# Side-chain replacements in a nanobody against an OmpR/PhoB-type domain-containing protein

The target was an OmpR/PhoB-type domain-containing protein from Pseudomonadota.

Target sequence: MKKTMEYLFGPFRFIPARRTLHCGDVPQRIGSRAFDILTVLVERPSEPVSKRELINRVWPTTVVEDGNLKVHVSALRRTLGEFEEGSNYIATIIGRGYCFVGPVQANKIAAERQLRLIHPD

Starting nanobody, numbered sequentially along the chain: QVQLQESGGGLVQAGGSLRLSCAASGSFSSRQIYTWYRQAPGKQREWVATMFSDGIIMYASSVEGRFTLSRDNAKNTVYLQMNSLKPEDTAVYYCNLSTSRGSYWGQGTQVTVSS

Structure prediction before any mutation:
């Protein structure tokens, strides 16, 4: 079950339960796998997550090679506009995996939006 | 139409202070998210700080504790107070306003910090 949490980092607002990522107020296009990778990493900021754990979390029923993970991490970095000094959100930890390293603020938000999505309007 | 005007840049010695302004004019919706970026010569644009519409403010690690973002709603102006300036803060500073109607940029203001 996904939590009703929002994560703020840089100019981004990220809400995993709603499957949304905004830069400012502008929705960002992001692939499903890159989104899931971000979810895993941002929930444990400053904590390395191994490649095996990321693969297991993002592709639980599919056999995936390390190279496939790297492609999606690269796409995630591009979506986040990784600037050299201020946009280093996803770090590669040599021999370990990946880590969310930027400042992040996590807030609990209301779940009312899910009810509106199922409303017959 | 929304127009943004940055001001307040200049030359200052290391350890000094400057206050940048981002004045917004025009008619726009209530959701307003202000972001400051900076770009030094030969470098990529760097995020500095964001004021979200609900009042939450986030700072880049390199400026946290030294820079303060604030807003004067009556003037539709956001301020970036920059204290304890360092030579690495030298850059053109850009203000961005994001609304439901679009994203708007100012022209930039130069900040130069001498050692």
């Amino acid at each position: 079950m996904k939590k009703t949490m929002e994560y703020l980092f840089g100019p981004f607002r990220f809400i995993p339960a709603r499957r949304t990522l905004h830069c400012g107020d502008v929705p960002q296009r992001i692939g499903s796998r890159a989104f899931d990778i971000l979810t895993v990493l941002v929930e444990r900021p400053s904590e390395p997550v191994s490649k095996r754990e990321l693969i297991n979390r993002v592709w639980p029923t599919t056999v995936v090679e390390d190279g496939n993970l790297k492609v999606h991490v690269s796409a995630l970095r591009r979506t986040l506009g990784e600037f050299e000094e201020g946009s280093n959100y996803i770090a590669t930890i040599i021999g370990r995996g990946y880590c969310f390293v930027g400042p992040v603020q996590a807030n609990k938000i209301a779940a009312e939006r899910q009810l509106r999505l199922i409303h017959p309007d | 139409q929304v127009q943004l005007q940055e001001s307040g840049g200049g030359l200052v010695q290391a350890g000094g202070s400057l206050r940048l302004s981002c004045a917004a004019s025009g008619s726009f919706s209530s959701r307003q998210i202000y972001t400051w970026y900076r770009q030094a010569p030969g470098k990529q644009r760097e995020w500095v700080a964001t004021m979200f519409s609900d009042g939450i403010i986030m700072y880049a690690s390199s400026v946290e504790g030294r820079f303060t973002l604030s807003r004067d709603n009556a003037k539709n102006t956001v301020y970036l107070q920059m204290n304890s300036l360092k030579p690495e803060d030298t850059a053109v500073y850009y203000c961005n306003l994001s609304t439901s109607r679009g994203s708007y940029w100012g022209q930039g203001t130069q900040v130069t910090v001498s050692s």

All structures and outcomes described here are computed predictions that no experiment has verified.

## 1. Met58→Asn

The predicted affinity of the Met58→Asn variant sank far below that of the starting design. In the binder's CDR2, Met58 had rested against the target's Leu8, Pro103, Val104 and Gln105. With asparagine there, the binder could not be placed reliably on the target. Methionine is long, flexible and nonpolar, so a short amide probably could neither span this largely hydrophobic patch nor suit its chemistry.

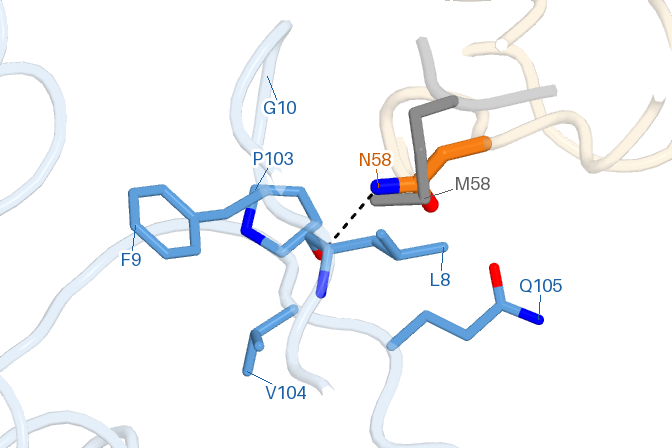
Met58→Asn near the target's Leu8, Pro103, Val104 and Gln105, with the old side chain gray, the new one orange and target residues blue. Dashes in these pictures mark polar contacts in a single prediction; the description keeps to bonds found in a majority of the models.

## 2. Ile33→Leu

For the Ile33→Leu variant, computed binding was much weaker than for the best design so far, still the starting sequence. Ile33, in CDR1, had lain against the target's loop residues Gly24 and Asp25, whereas the leucine version had no dependable binding arrangement. The two side chains are isomers, but isoleucine branches closer to the backbone. Shape, beyond hydrophobicity alone, therefore seemed to matter here.

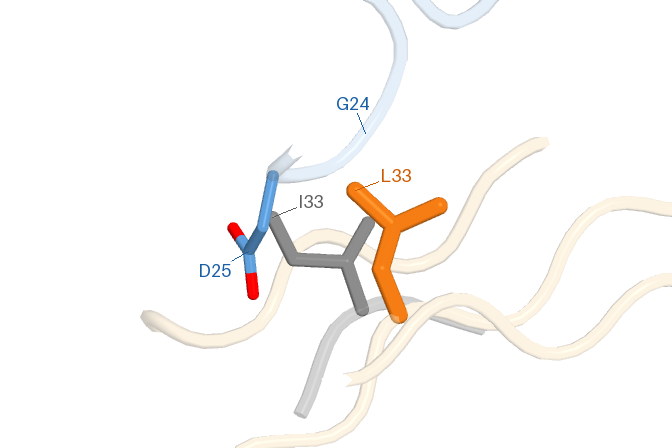
Ile33→Leu beside the target's Gly24 and Asp25.

## 3. Phe52→Leu and Asp54→Glu

According to the prediction, the variant combining Phe52→Leu and Asp54→Glu bound far worse than the best design so far. Both positions belong to CDR2. Phe52 had covered the target's Leu8, Pro11, Phe12 and Arg13, while Asp54 had formed a salt bridge with Arg13, close to the like-charged Glu6. The variant's position on the target was uncertain. It had lost an aromatic ring and lengthened an acid at once, and this comparison alone could not separate the two effects.

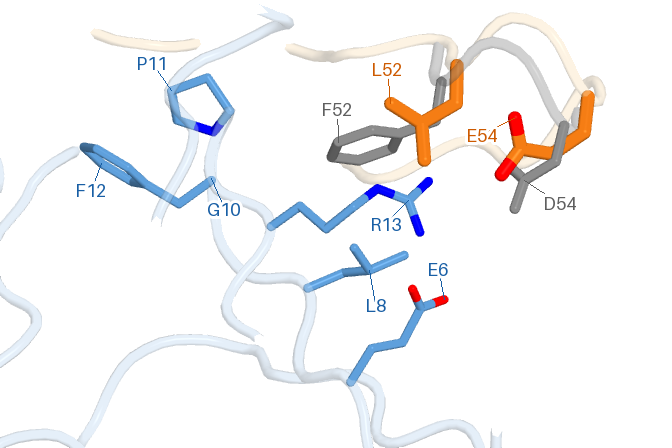
Phe52→Leu and Asp54→Glu, laid onto the earlier design's pose, with the target's Glu6, Leu8, Pro11, Phe12 and Arg13.

## 4. Ile56→Glu

With Ile56→Glu, modelled binding deteriorated sharply against the best design so far. The CDR2 isoleucine had made a hydrophobic contact with the target's Leu8, and no trustworthy complex emerged with glutamate. A carboxylate is costly to strip of water and gains little from a leucine neighbour, which may explain the loss.

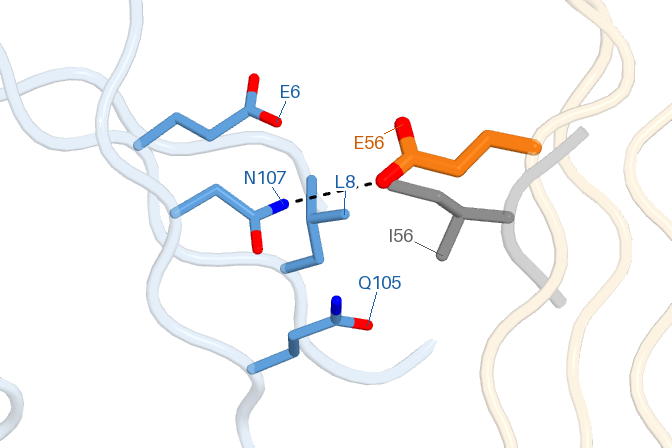
Ile56→Glu with the target's Glu6, Leu8, Gln105 and Asn107.

## 5. Phe52→Tyr and Ile56→Phe

The binder was altered by Phe52→Tyr and Ile56→Phe, and its predicted grip loosened greatly relative to the best design so far. Both original residues had touched the target's Leu8, with Phe52 also reaching Pro11, Phe12 and Arg13. The new pair left the binding mode unresolved. An added hydroxyl and a bulkier neighbour might have crowded this shared surface, although neither replacement could be blamed individually.

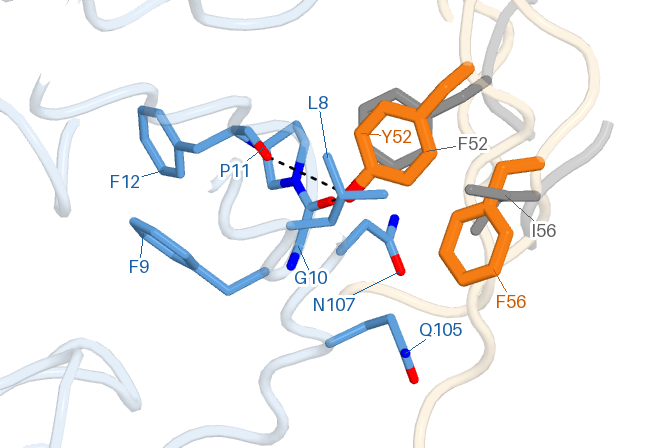
Phe52→Tyr and Ile56→Phe near the target's Leu8, Pro11 and Phe12.

## 6. Thr35→Phe

The Thr35→Phe variant was expected to bind much more weakly than the best design so far. Thr35, in CDR1, had only grazed the target's Pro11, and with phenylalanine the binder found no convincing placement. A light contact need not mean spare room: the ring probably required more space than was available.

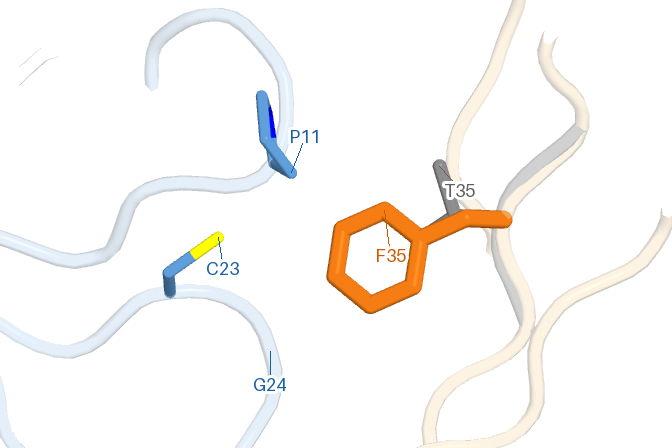
Thr35→Phe, laid onto the earlier design's pose, with the target's Pro11, Cys23 and Gly24.

## 7. Ile56→Arg and Tyr59→Phe

With Ile56→Arg and Tyr59→Phe together, predicted affinity fell below that of the best design so far. In CDR2, Ile56 had leaned on the target's Leu8, and Tyr59 had just brushed Pro103. The variant's contacts could not be assigned with confidence. As with glutamate, a charge at position 56 may have been a poor partner for leucine, but the removal of the tyrosine hydroxyl could also have contributed.

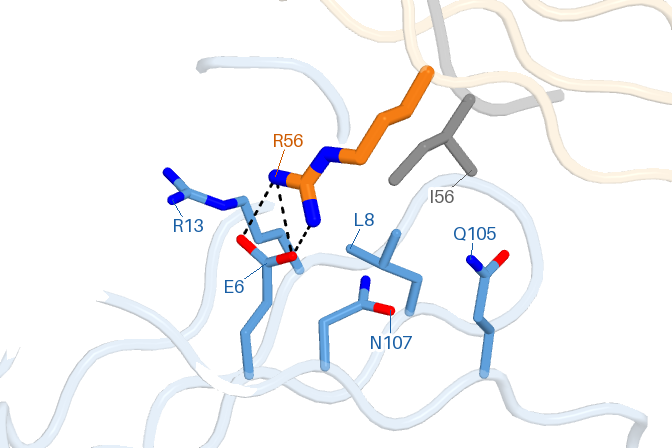
Ile56→Arg near the target's Glu6, Leu8 and Arg13.

## 8. Thr35→Tyr

Computed binding of the Thr35→Tyr variant was far weaker than that of the best design so far. Threonine's marginal contact with the target's Pro11 again gave way to an ill-defined complex. Tyrosine fared like phenylalanine despite restoring a hydroxyl, which suggested that bulk was the shared problem.

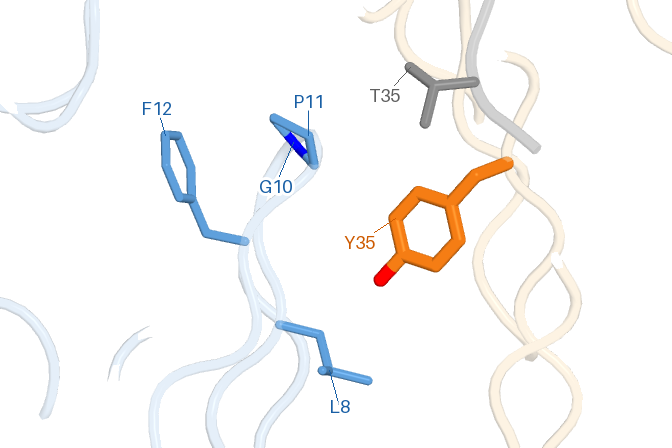
Thr35→Tyr with the target's Leu8, Gly10, Pro11 and Phe12.

## 9. Ser103→Gln

According to the prediction, the Ser103→Gln variant bound about as well as the best design so far. Ser103, in CDR3, had scarcely reached the target's Val26. The longer glutamine settled against that valine and formed a hydrogen bond to the backbone of the target's Cys23. Elsewhere, however, the binder's Arg31 lost its salt bridge to Asp25, and its Phe52 lost contact with Arg13. Gains and losses apparently cancelled, and the replacement was not kept.

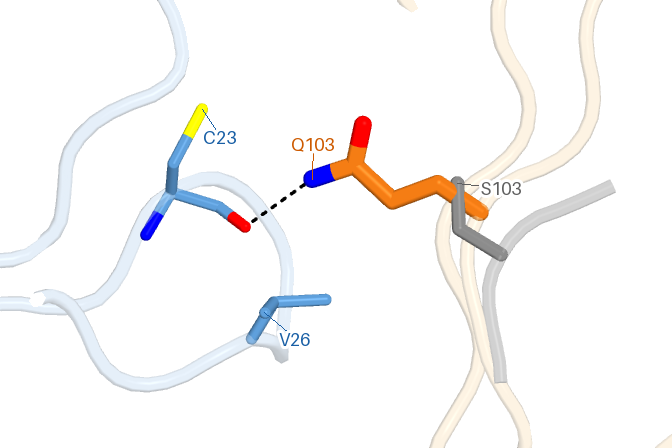
Ser103→Gln beside the target's Cys23 and Val26.

## 10. Ser98→Lys

Ser98→Lys brought a steep decline in modelled binding from the best design so far. This CDR3 serine had sat against the target's Gly24 and hydrogen-bonded to the backbone of Asp25. With lysine, the binder could not be positioned with any certainty. Although a positive charge might seem suited to a nearby aspartate, so close an approach to the target's backbone probably called for a small side chain.

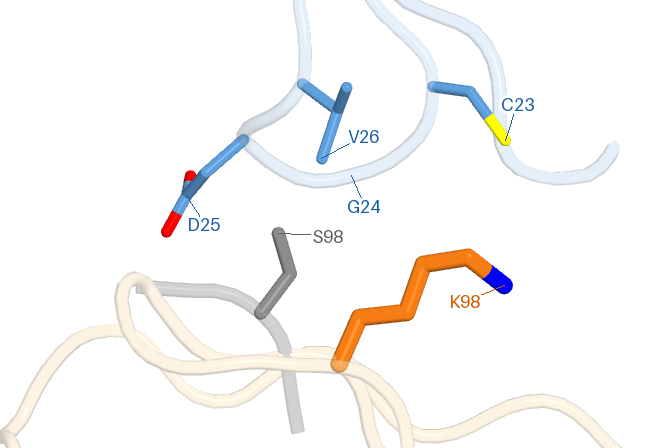
Ser98→Lys with the target's Cys23, Gly24, Asp25 and Val26.

## 11. Thr50→Asn

The replacement Thr50→Asn loosened the binder's predicted hold compared with the best design so far. In CDR2, Thr50 had pressed against the target's Pro11, while the asparagine version gave no reliable arrangement. Threonine can offer a methyl group to the nonpolar proline ring, and a more polar side chain without that methyl was plausibly a poorer match.

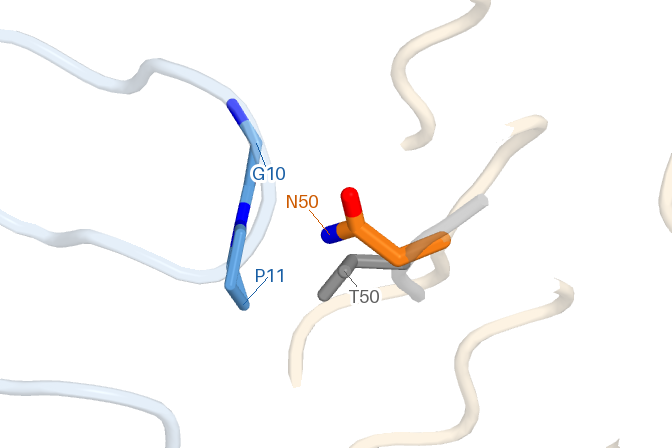
Thr50→Asn next to the target's Gly10 and Pro11.

## 12. Phe52→Leu

The variant carrying Phe52→Leu alone was expected to show far weaker binding than the best design so far. Phenylalanine's broad contact with the target's Leu8, Pro11, Phe12 and Arg13 was replaced by an uncertain binding mode. Leucine is hydrophobic too, so the size and flat face of the ring were probably what counted. This replacement was sufficient to account for the loss in variant 3.

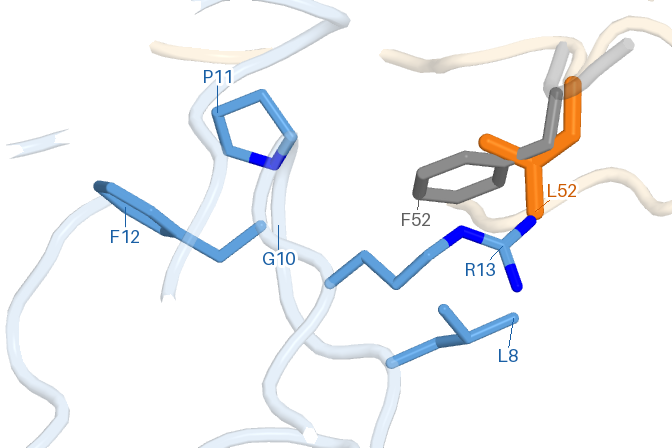
Phe52→Leu, laid onto the earlier design's pose, with the target's Leu8, Pro11, Phe12 and Arg13.

## 13. Asp54→Glu

The predicted affinity of the variant carrying Asp54→Glu alone rose far above that of the best design so far. Like aspartate, glutamate formed a salt bridge with the target's Arg13 and remained near Glu6. The one new contact was elsewhere, between the binder's framework residue Gln44 and the target's Phe83. The extra methylene may have allowed a better salt-bridge geometry, but the contacts did not clearly explain so large a gain.

This variant became the best design so far. The same replacement had been present in variant 3, where the loss of Phe52 evidently masked its benefit.

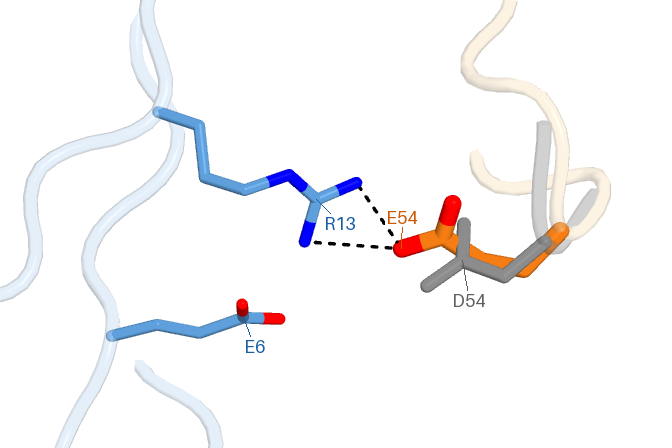
Asp54→Glu with the target's Glu6 and Arg13.

## 14. Thr99→Gln and Gly102→Arg

When Thr99→Gln and Gly102→Arg were added in CDR3, computed binding was stronger than that of the best design so far. Gln99 touched the target's Asp25 only lightly, as threonine had, and Arg102 grazed Val26 where glycine had made no steady contact. The clearer changes involved their neighbours. The binder's Ser98 now also rested on Asp25, while its Arg101 gained a backbone hydrogen bond to Asp25 and lay against Pro27.

The pair may have settled CDR3 into a better-fitting conformation, though neither replacement could be credited alone. Both were carried forward with Glu54.

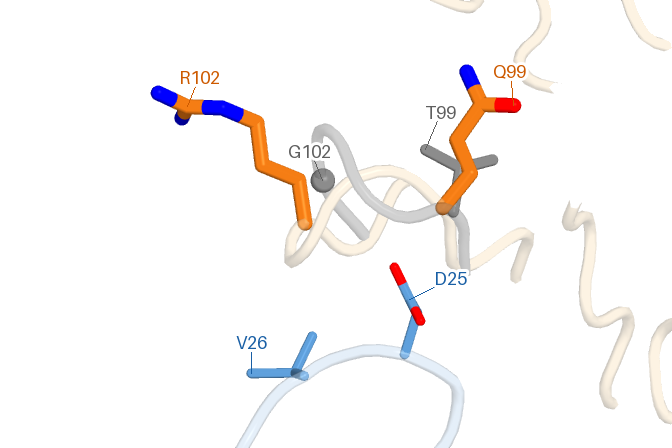
Thr99→Gln and Gly102→Arg near the target's Asp25 and Val26.

## 15. Phe52→Ala and Ser98→Val

According to the prediction, the variant with Phe52→Ala and Ser98→Val bound much worse than the best design so far. Phe52 had spanned the target's Leu8, Pro11, Phe12 and Arg13, and Ser98 had contacted Gly24 and Asp25, hydrogen-bonding to the latter's backbone. No credible complex remained. Removing the ring and removing the hydroxyl could each have hurt, in keeping with earlier single replacements at these positions, but their shares were unknown.

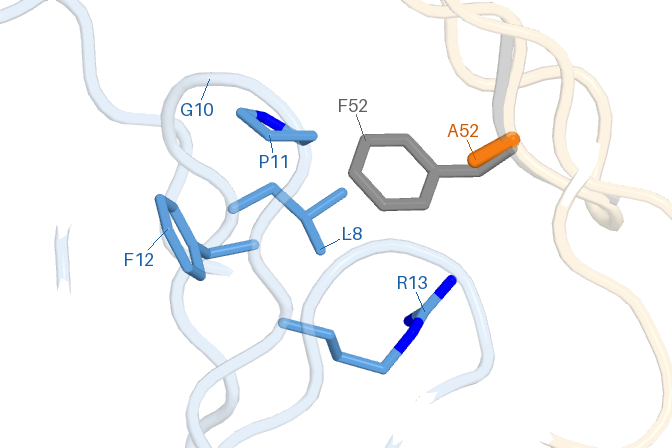
Phe52→Ala, laid onto the earlier design's pose, with the target's Leu8, Pro11, Phe12 and Arg13.

## 16. Met58→Arg and Arg102→Met

With Met58→Arg and Arg102→Met, modelled binding deteriorated greatly versus the best design so far. Met58 had lain along the target's Pro103, Val104 and Gln105. Arginine exchanged that packing for a hydrogen bond to Gln105, and the binder shifted on the target. Met102 brushed Val26 much as arginine had. Lost nonpolar packing at position 58 was a plausible cause, consistent with the asparagine variant, although the change at 102 could not be excluded.

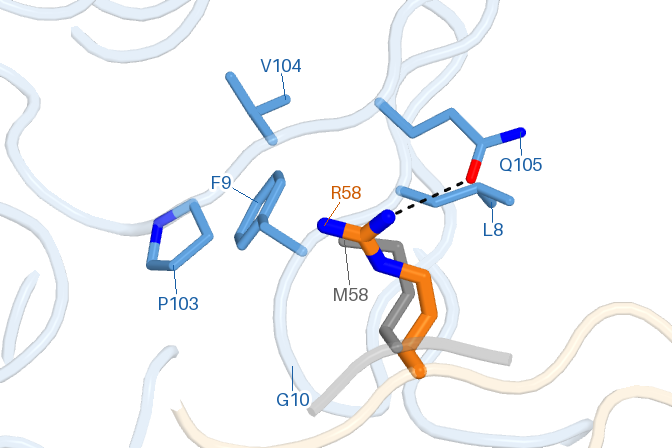
Met58→Arg with the target's Pro103, Val104 and Gln105.

## 17. Thr50→Asp and Arg102→Ile

The binder was altered by Thr50→Asp and Arg102→Ile, and its predicted grip became far looser than that of the best design so far. Thr50 had rested on the target's Pro11, and Arg102 had lightly touched Val26. The variant's placement was unresolved. Aspartate, like asparagine, probably suited the proline poorly, but the accompanying loss of Arg102 prevented a firm attribution.

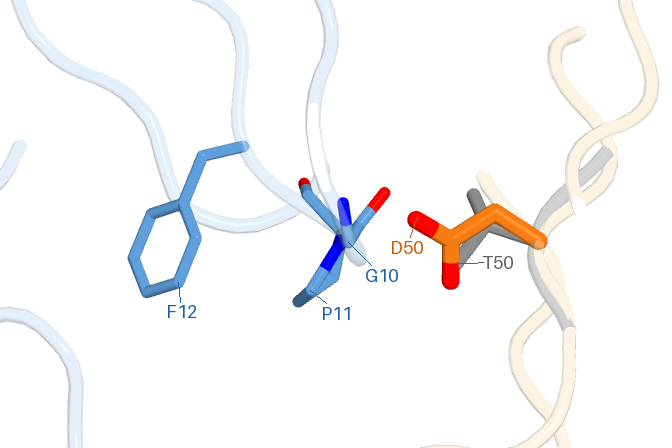
Thr50→Asp, laid onto the earlier design's pose, with the target's Gly10, Pro11 and Phe12.

## The final design and what the target favors

Variant 14 was the best design overall, carrying Asp54→Glu, Thr99→Gln and Gly102→Arg. Its interface was modelled with confidence, and its predicted binding was far stronger than that of the starting nanobody.

Final sequence: QVQLQESGGGLVQAGGSLRLSCAASGSFSSRQIYTWYRQAPGKQREWVATMFSEGIIMYASSVEGRFTLSRDNAKNTVYLQMNSLKPEDTAVYYCNLSQSRRSYWGQGTQVTVSS

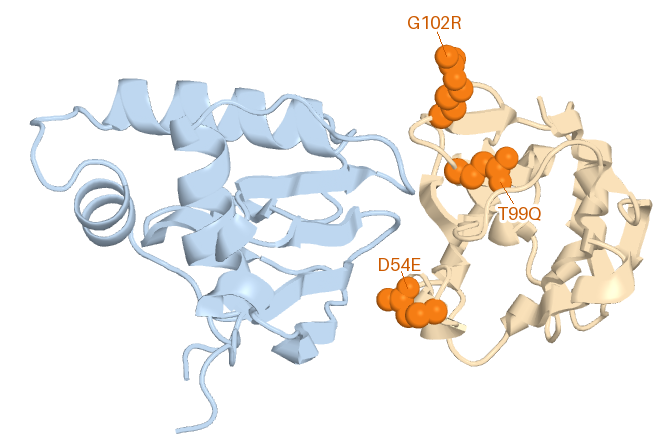
The whole final complex, with the target pale blue, the binder pale orange and the side chains that differ from the start as orange spheres.

The predictions favored a closely fitted, largely nonpolar surface over the target's Leu8 to Arg13 and Pro103 to Gln105. On the binder, this meant phenylalanine at 52, a compact threonine at 50, an aliphatic side chain at 56 and methionine at 58. Beside these, glutamate was preferred to aspartate at 54, facing the target's Arg13. The framework residues Trp47 and Gln44 contacted the target's Gly10–Pro11 and Phe83 respectively, though neither was varied.

At the target's loop from Gly24 to Pro27, the predictions favored the binder's branched Ile33, a small hydrogen-bonding Ser98, and backbone hydrogen bonds from Ser100 and Arg101 to the target's Asp25. Gln99 and Arg102 were favored as a pair, and position 103 tolerated glutamine without a net gain.

The changes to avoid, on these predictions, were aromatic bulk at 35, loss of the ring at 52, leucine at 33, a long side chain at 98, and more polar or charged residues at 50, 56 and 58.